Interviewer: Which surface of the target does this antibody Fv cover?

Designer: It lies across several strands of the regulator of nucleoside diphosphate kinase from Pseudomonadota, and reaches neighbouring helices and loops. All the structures and binding effects here are computed rather than measured.

Interviewer: The target sequence is: MTRQPTLTIARPDVERLETLIARSDADLSALENEIARAQVVEPEDMPADVIGMNSTARFIDDVTGATHTFTLVFPQDADIAAGRISILAPVGSALLGLSVGQTIDWPGPAGRTLQLRVLAVTPQSTHSAS

The starting Fv, numbered sequentially along each chain, is: VH: QVQLQESGPGLVKPSETLSLTCTVSGFSHFYDFVHWVRQAPGKGLEWLGVIYTTYGKGYNTPFTSRLTISVDTSKNQFSLKLSSVTAADTAVYYCARFDDWGDGHWGQGTLVTVSS VL: EIVLTQSPDFQSVTPKEKVTITCRASQSADDNLHWYQQKPDQSPKLLIKHVSTLQSGIPSRFSGSGSGTDFTLTINSLEAEDAATYYCQQYEISLLTFGQGTKLEIK

Computed backbone of the complex, before any changes:
Amino acid sequence: MTRQPTLTIARPDVERLETLIARSDADLSALENEIARAQVVEPEDMPADVIGMNSTARFIDDVTGATHTFTLVFPQDADIAAGRISILAPVGSALLGLSVGQTIDWPGPAGRTLQLRVLAVTPQSTHSAS
Amino acid sequence: QVQLQESGPGLVKPSETLSLTCTVSGFSHFYDFVHWVRQAPGKGLEWLGVIYTTYGKGYNTPFTSRLTISVDTSKNQFSLKLSSVTAADTAVYYCARFDDWGDGHWGQGTLVTVSS
Amino acid sequence: EIVLTQSPDFQSVTPKEKVTITCRASQSADDNLHWYQQKPDQSPKLLIKHVSTLQSGIPSRFSGSGSGTDFTLTINSLEAEDAATYYCQQYEISLLTFGQGTKLEIK
């Protein structure tokens, strides 16, 4: 039995996400419920190994060896070819708050489930120079 | 069973817009990345772009100024529009879905000829 | 963005020969490298997924190897039906790239 794990989210991201959900025509109740039960922290207290907005995460399927890299972004910054996935997309909303070592289930055809384990998280860069 | 089927006119005049649809059946769109790939006669496979239902899309760099990919979720239809076509855009156009577990799922392809 | 470069572009081969086709990625593709076979007037057919996993129904004379940026498709003891064009493909869920193709013809 799995209780839904506690998510950790930075306060500015919670506020921005709530505003985004309120303006959306889509049914985002699952994302809204996840945010409502999240552990809210100040940005300086956000763990480096937890996926937050604008962080980049690398995943592996331990069965197939497939790897995937996504950057979780707000919708206006989405660019699938660059790996930037909107928080409003089902895959994007499932990533928020995961930490290194945790898994996410991605449903596939014929009832198959892809199980991706978080390998690494790179927090949002505040670096303004290369 | 996932099935994809392309449709559209087989002949397009130069400088006009090539317009194709792809109907997808057999599973949920929430997790679908649908790709467009083309193959000119005697040439290799060329990826054009991808769409993730209504949540995002991306284009191969040479096509960013001419290509539009979209979706109508009420019809399970994905669309491709390529503007300002020339004879170089003559190709078989495929829509396809790929996953990590096995086969890519390709449509049968539709030939589009760009000719006066 | 990853660019895949295959070698050779074309090879004329004799049945029973061992054939090697290479694919070089411009940056690491990890194990997200796959191989397709395409015969004339057909859609591409997946042979090998994730570098070395042979797909169901594909003869055991096909094998794949490599990692990172350098990958190889091997046909051990070529048969006449293997005359086709072969493509390497890099695929992540959101990004897809093909090599330019390698055409094999029977001598």
């Amino acid at each position: 039995m799995t209780r839904q794990p506690t998510l950790t989210i930075a306060r500015p991201d919670v506020e921005r996400l709530e505003t985004l959900i309120a303006r959306s025509d889509a049914d985002l109740s699952a994302l809204e419920n996840e945010i409502a039960r999240a552990q809210v922290v100040e940005p300086e207290d956000m763990p480096a190994d937890v996926i937050g907005m604008n962080s980049t995460a690398r995943f592996i399927d331990d069965v197939t060896g497939a790897t995937h890299t996504f950057t979780l972004v707000f919708p206006q910054d989405a660019d699938i070819a660059a790996g930037r996935i909107s928080i409003l997309a089902p895959v994007g909303s499932a990533l928020l708050g995961l930490s290194v070592g945790q898994t996410i289930d991605w449903p596939g055809p014929a009832g198959r489930t892809l199980q991706l384990r978080v390998l690494a998280v790179t927090p949002q860069s505040t670096h303004s120079a290369s | 069973q996932v099935q994809l089927q392309e449709s559209g006119p087989g002949l397009v005049k130069p400088s006009e817009t090539l317009s194709l649809t792809c109907t997808v059946s057999g599973f949920s769109h929430f997790y679908d990345f649908v790709h467009w790939v083309r193959q000119a006669p005697g040439k290799g496979l060329e990826w054009l772009g991808v769409i993730y239902t209504t949540y995002g899309k991306g284009y191969n760099t040479p096509f960013t100024s001419r290509l539009t990919i979209s979706v109508d979720t009420s019809k399970n239809q994905f669309s491709l529009k390529l503007s300002s076509v020339t004879a170089a855009d003559t190709a078989v156009y495929y829509c396809a879905r790929f996953d990590d577990w096995g086969d890519g799922h390709w449509g049968q392809g539709t030939l589009v000829t760009v000719s006066s | 963005e990853i660019v895949l470069t295959q070698s050779p572009d074309f090879q004329s081969v004799t049945p029973k020969e061992k054939v090697t086709i290479t694919c070089r990625a411009s940056q690491s593709a990890d194990d997200n490298l796959h191989w397709y076979q395409q015969k004339p007037d057909q859609s591409p057919k997946l042979l090998i997924k994730h570098v070395s996993t042979l797909q169901s129904g594909i003869p055991s004379r096909f094998s794949g190897s490599g990692s990172g940026t350098d990958f190889t498709l091997t046909i051990n003891s070529l048969e006449a039906e293997d005359a086709a064009t072969y493509y390497c493909q890099q695929y992540e869920i959101s990004l897809l790239t093909f090599g330019q193709g390698t055409k094999l013809e029977i001598k």

What does the opening substitution, light-chain D31N, do?

Designer: Asp31, in CDR-L1, only grazes the target's Gly65. With asparagine, predicted affinity rises sharply, making this the best design so far. Asn31 packs against Gly65 and hydrogen-bonds to the backbone of target Thr64, probably because its amide supplies a donor that aspartate lacks.

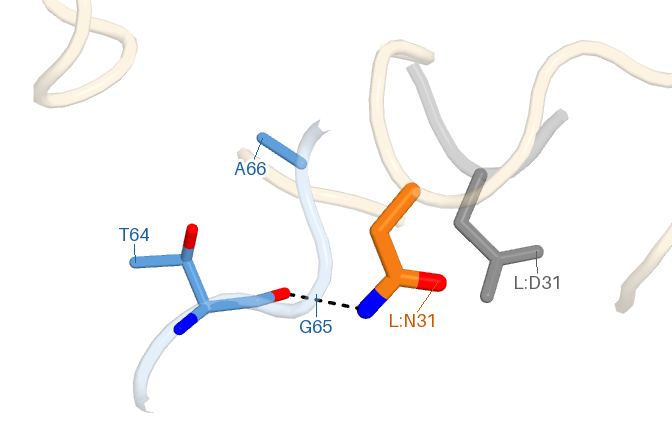
Light-chain D31N beside target Thr64, Gly65 and Ala66, with the old side chain gray, the new one orange and target residues blue. These views use one predicted model apiece and draw its polar contacts as dashes; the discussion ignores those that don't recur across predictions.

Interviewer: With Asn31 carried forward, what about heavy-chain F30D?

Designer: Phe30, in CDR-H1, rests against target Pro90 and Pro107. Computed binding hardly moves, so phenylalanine stays. Aspartate still reaches Pro90, suggesting that the ring contributes little.

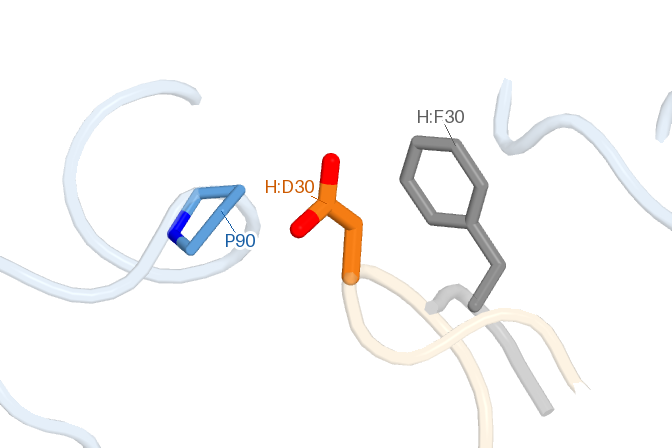
Heavy-chain F30D near target Pro90, with the old binder laid onto the new pose.

Interviewer: And light-chain N31I?

Designer: Asn31 contacts target Thr64 and Gly65. The variant is predicted to bind far more weakly and is set aside. Isoleucine touches target Gly65 and Ala66, but that packing apparently cannot replace the hydrogen bond to Thr64.

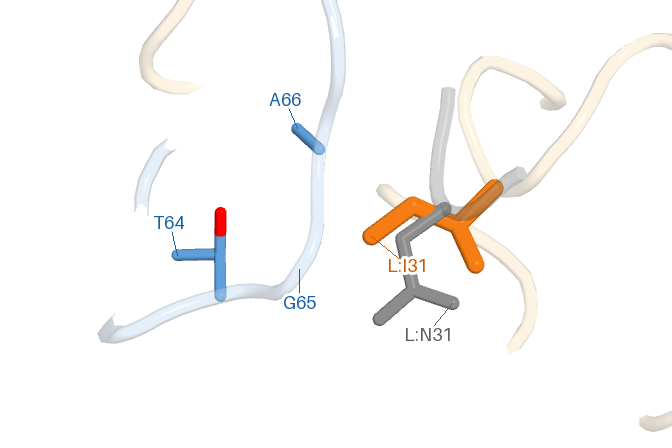
Light-chain N31I beside target Thr64, Gly65 and Ala66.

Interviewer: How does heavy-chain G58R fare?

Designer: Gly58, in CDR-H2, brushes target Asp79, Ile80 and Ala81. Predicted affinity falls steeply, so glycine remains. No reliable pose emerges, so it is only a guess that arginine lacks room.

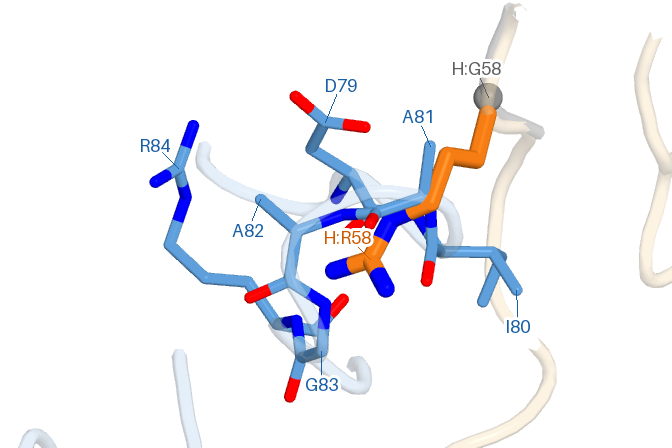
Heavy-chain G58R laid onto the earlier design's pose, near target Asp79 through Arg84.

Interviewer: What about heavy-chain Y59M, next door?

Designer: Tyr59 makes only glancing contact with target Ala81. The variant is about level by the score and is not kept. Methionine is similarly peripheral, which may explain the tolerance.

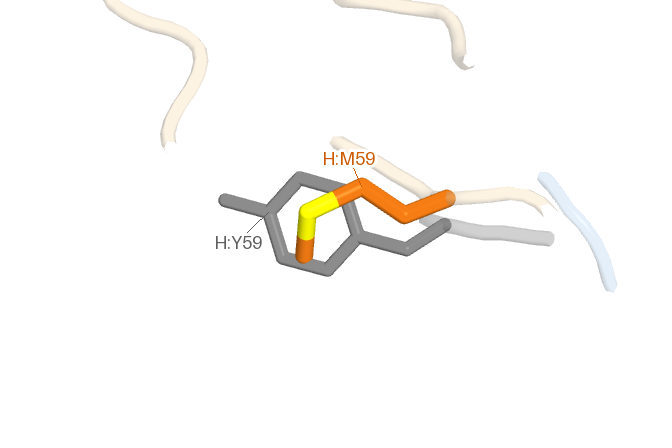
Heavy-chain Y59M, with no target residue close enough to draw.

Interviewer: The next round pairs heavy-chain Y31I and Y55L. What happens?

Designer: Tyr31, in CDR-H1, leans on target Pro109, while Tyr55, in CDR-H2, covers target Leu88, Ala89 and Pro90. Computed binding goes down a long way, and both tyrosines stay. Ile31 skims target Pro107, Leu55 meets target Trp106, and heavy-chain Phe33 and Val50 lose target Ile80. The heavy chain seems to shift, though neither substitution can be blamed alone.

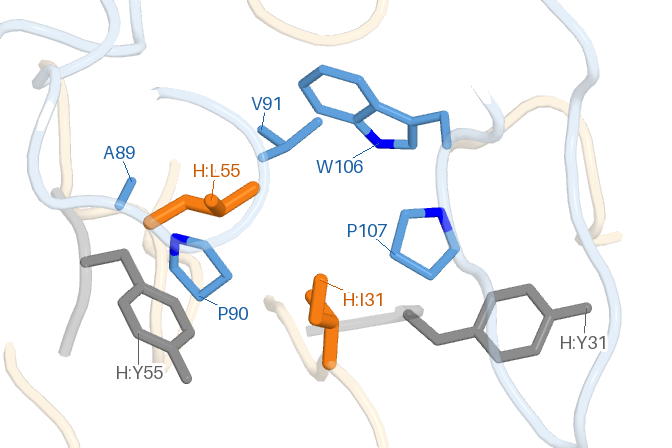
Heavy-chain Y31I and Y55L near target Ala89, Pro90, Val91, Trp106 and Pro107, with the old binder laid onto the new pose.

Interviewer: And heavy-chain V50W?

Designer: Val50, in CDR-H2, sits against target Ile80. Tryptophan is predicted to impair binding severely and is dropped. The pose is uncertain, but an indole may be too bulky for the space valine fills.

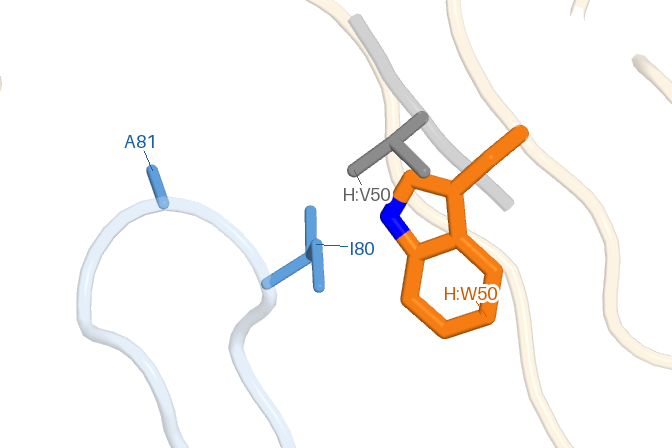
Heavy-chain V50W beside target Ile80 and Ala81.

Interviewer: What does light-chain E92Y do?

Designer: Glu92, in CDR-L3, touches target His68 and hydrogen-bonds to the backbone of target Thr69. The variant is far inferior by the score, so glutamate stays. Tyrosine lies against target Ala66 and Leu114 instead, and light-chain Asp30 loses its salt bridge to target Arg58. The lost polar contacts probably outweigh the new packing.

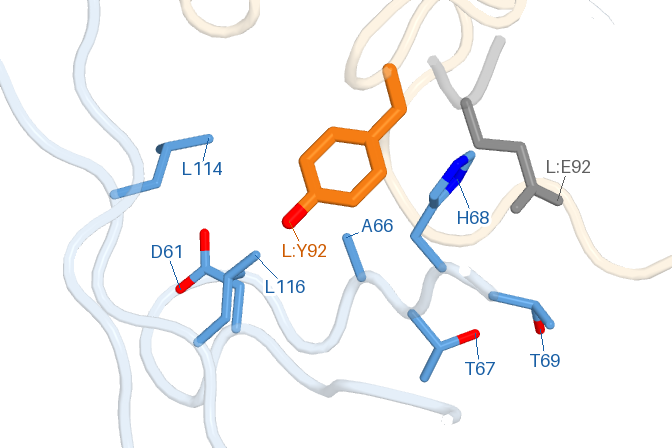
Light-chain E92Y among target Ala66, His68, Thr69 and Leu114.

Interviewer: How about heavy-chain D100F?

Designer: Asp100, in CDR-H3, hydrogen-bonds to target His68 and packs against it and Leu114. Predicted affinity rises, and this becomes the best design so far. Phenylalanine gives up the hydrogen bond but nestles among target His68, Phe70, Trp106, Leu114 and Leu116. This largely hydrophobic patch likely suits a ring better than a carboxylate, which is costly to strip of water.

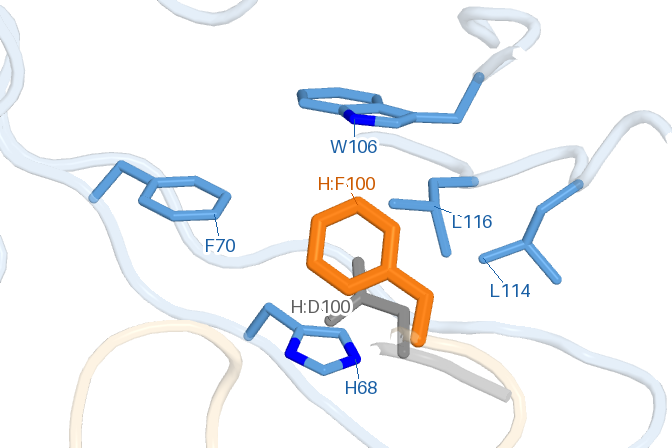
Heavy-chain D100F among target His68, Phe70, Trp106, Leu114 and Leu116.

Interviewer: With Phe100 in place, what comes of heavy-chain G58L plus light-chain N32S?

Designer: Gly58 lightly touches target Asp79 through Ala81. Asn32, in CDR-L1, contacts target Ala66 and hydrogen-bonds to the backbone of target Thr67. The pair is predicted to bind much more weakly and is discarded. Without a trustworthy pose, contacts cannot explain the loss, and either substitution could be responsible.

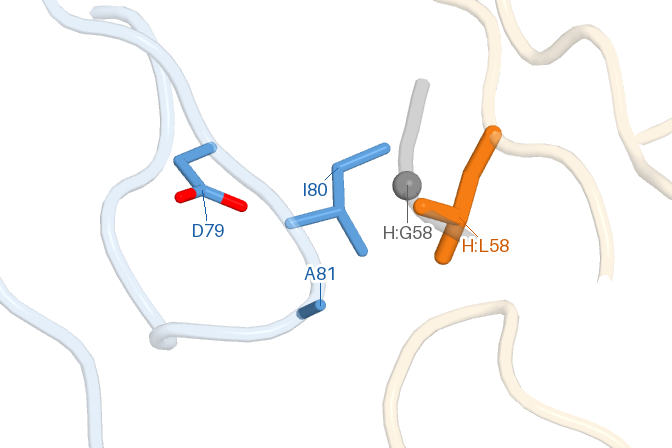
Heavy-chain G58L beside target Asp79, Ile80 and Ala81.

Interviewer: And heavy-chain Y31L with light-chain L95R?

Designer: Tyr31 now lies along target Pro107, Gly108 and Pro109, while Leu95, in CDR-L3, touches target Ala81. Computed binding goes up, so both substitutions join the best design so far. Leu31 scarcely reaches Pro107, whereas Arg95 hydrogen-bonds to the backbone of Ala81. Heavy-chain Phe30 gains contact with target Trp106 as heavy-chain Phe100 loses it. The new hydrogen bond may help, but this round isolates neither change.

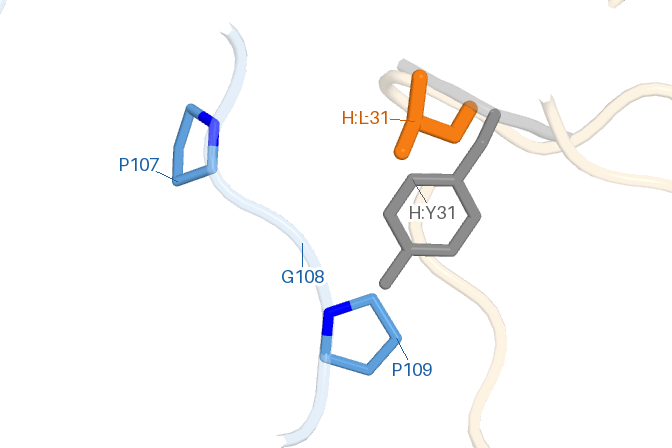
Heavy-chain Y31L beside target Pro107, Gly108 and Pro109.

Interviewer: What about light-chain S94V?

Designer: Ser94, in CDR-L3, rests on target Ile80. Predicted affinity is essentially unchanged, so serine stays. Valine keeps that contact and adds target Phe70 and Gly83, so the contacts alone don't explain the flat result.

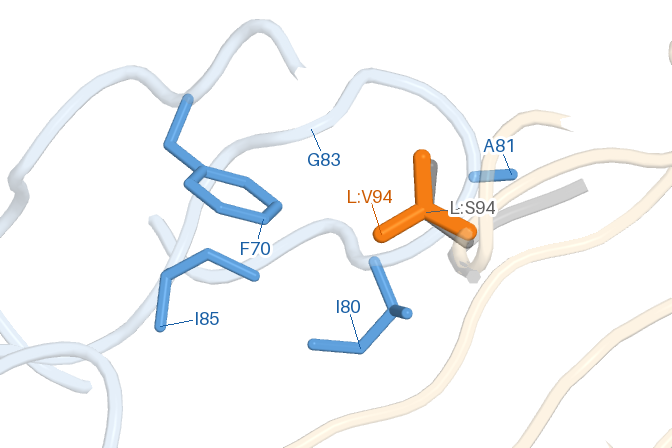
Light-chain S94V near target Phe70, Ile80 and Gly83.

Interviewer: How do heavy-chain G58R and light-chain S94Y fare together?

Designer: Gly58 skirts target Asp79 through Ala81, and Ser94 contacts Ile80. The combination is predicted to impair binding greatly and is not adopted. Its pose is unresolved. G58R is heavily penalized alone and could account for this, leaving tyrosine's effect unknown.

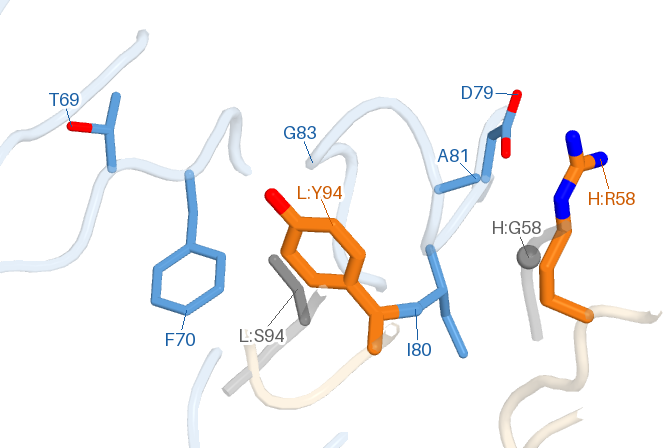
Heavy-chain G58R and light-chain S94Y near target Phe70, Asp79, Ile80 and Ala81.

Interviewer: And light-chain N32L?

Designer: Asn32 touches target Ala66 and hydrogen-bonds to the backbone of target Thr67. Computed binding goes down sharply, so asparagine is retained. Leucine packs against both residues, but its side chain cannot form the hydrogen bond, which is the likely cost.

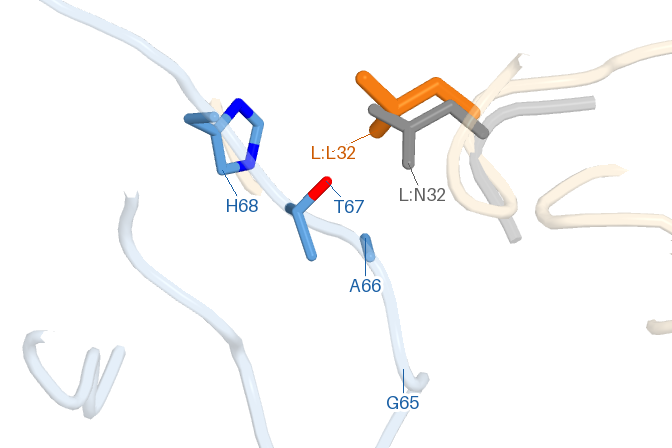
Light-chain N32L beside target Gly65, Ala66, Thr67 and His68.

Interviewer: Which design is best overall?

Designer: The one carrying light-chain D31N and L95R with heavy-chain Y31L and D100F. It has a confidently modelled interface and is predicted to bind far more tightly than the start.

Its sequence is: VH: QVQLQESGPGLVKPSETLSLTCTVSGFSHFLDFVHWVRQAPGKGLEWLGVIYTTYGKGYNTPFTSRLTISVDTSKNQFSLKLSSVTAADTAVYYCARFDFWGDGHWGQGTLVTVSS VL: EIVLTQSPDFQSVTPKEKVTITCRASQSADNNLHWYQQKPDQSPKLLIKHVSTLQSGIPSRFSGSGSGTDFTLTINSLEAEDAATYYCQQYEISRLTFGQGTKLEIK

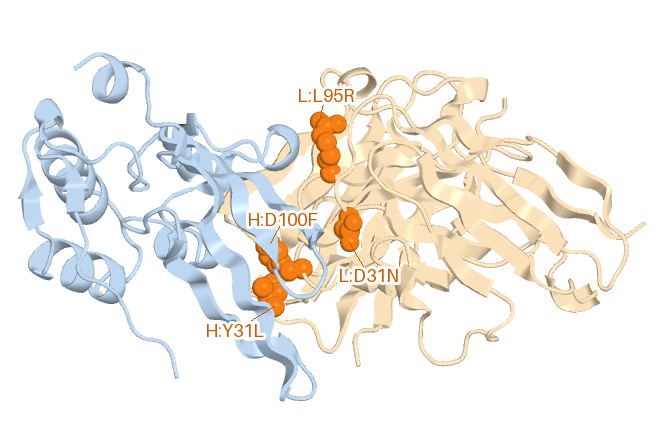
The whole final complex, with the target pale blue, the binder pale orange and side chains that differ from the start as orange spheres.

Interviewer: What does this target want from a binder?

Designer: The predictions favor asparagines at light-chain positions 31 and 32, hydrogen-bonding to the target backbone at Thr64 and Thr67, and phenylalanine over aspartate at heavy-chain position 100, against target His68, Phe70 and Leu114. Heavy-chain Leu31 and light-chain Arg95 are favored as a pair.

In the modelled interface, heavy-chain Phe33, Val50 and Tyr52 surround target Ile80, while heavy-chain Tyr55 and Trp101 cover target Pro90 and Pro109 respectively. Acidic side chains meet the target's arginines: light-chain Asp30 at Arg58, and heavy-chain Asp99 and Asp103 at Arg112. Most of these positions are not varied individually.

The predictions argue against tryptophan at heavy-chain 50, arginine and perhaps other bulk at heavy-chain 58, and trading hydrogen bonds for hydrophobic packing at light-chain 31, 32 or 92.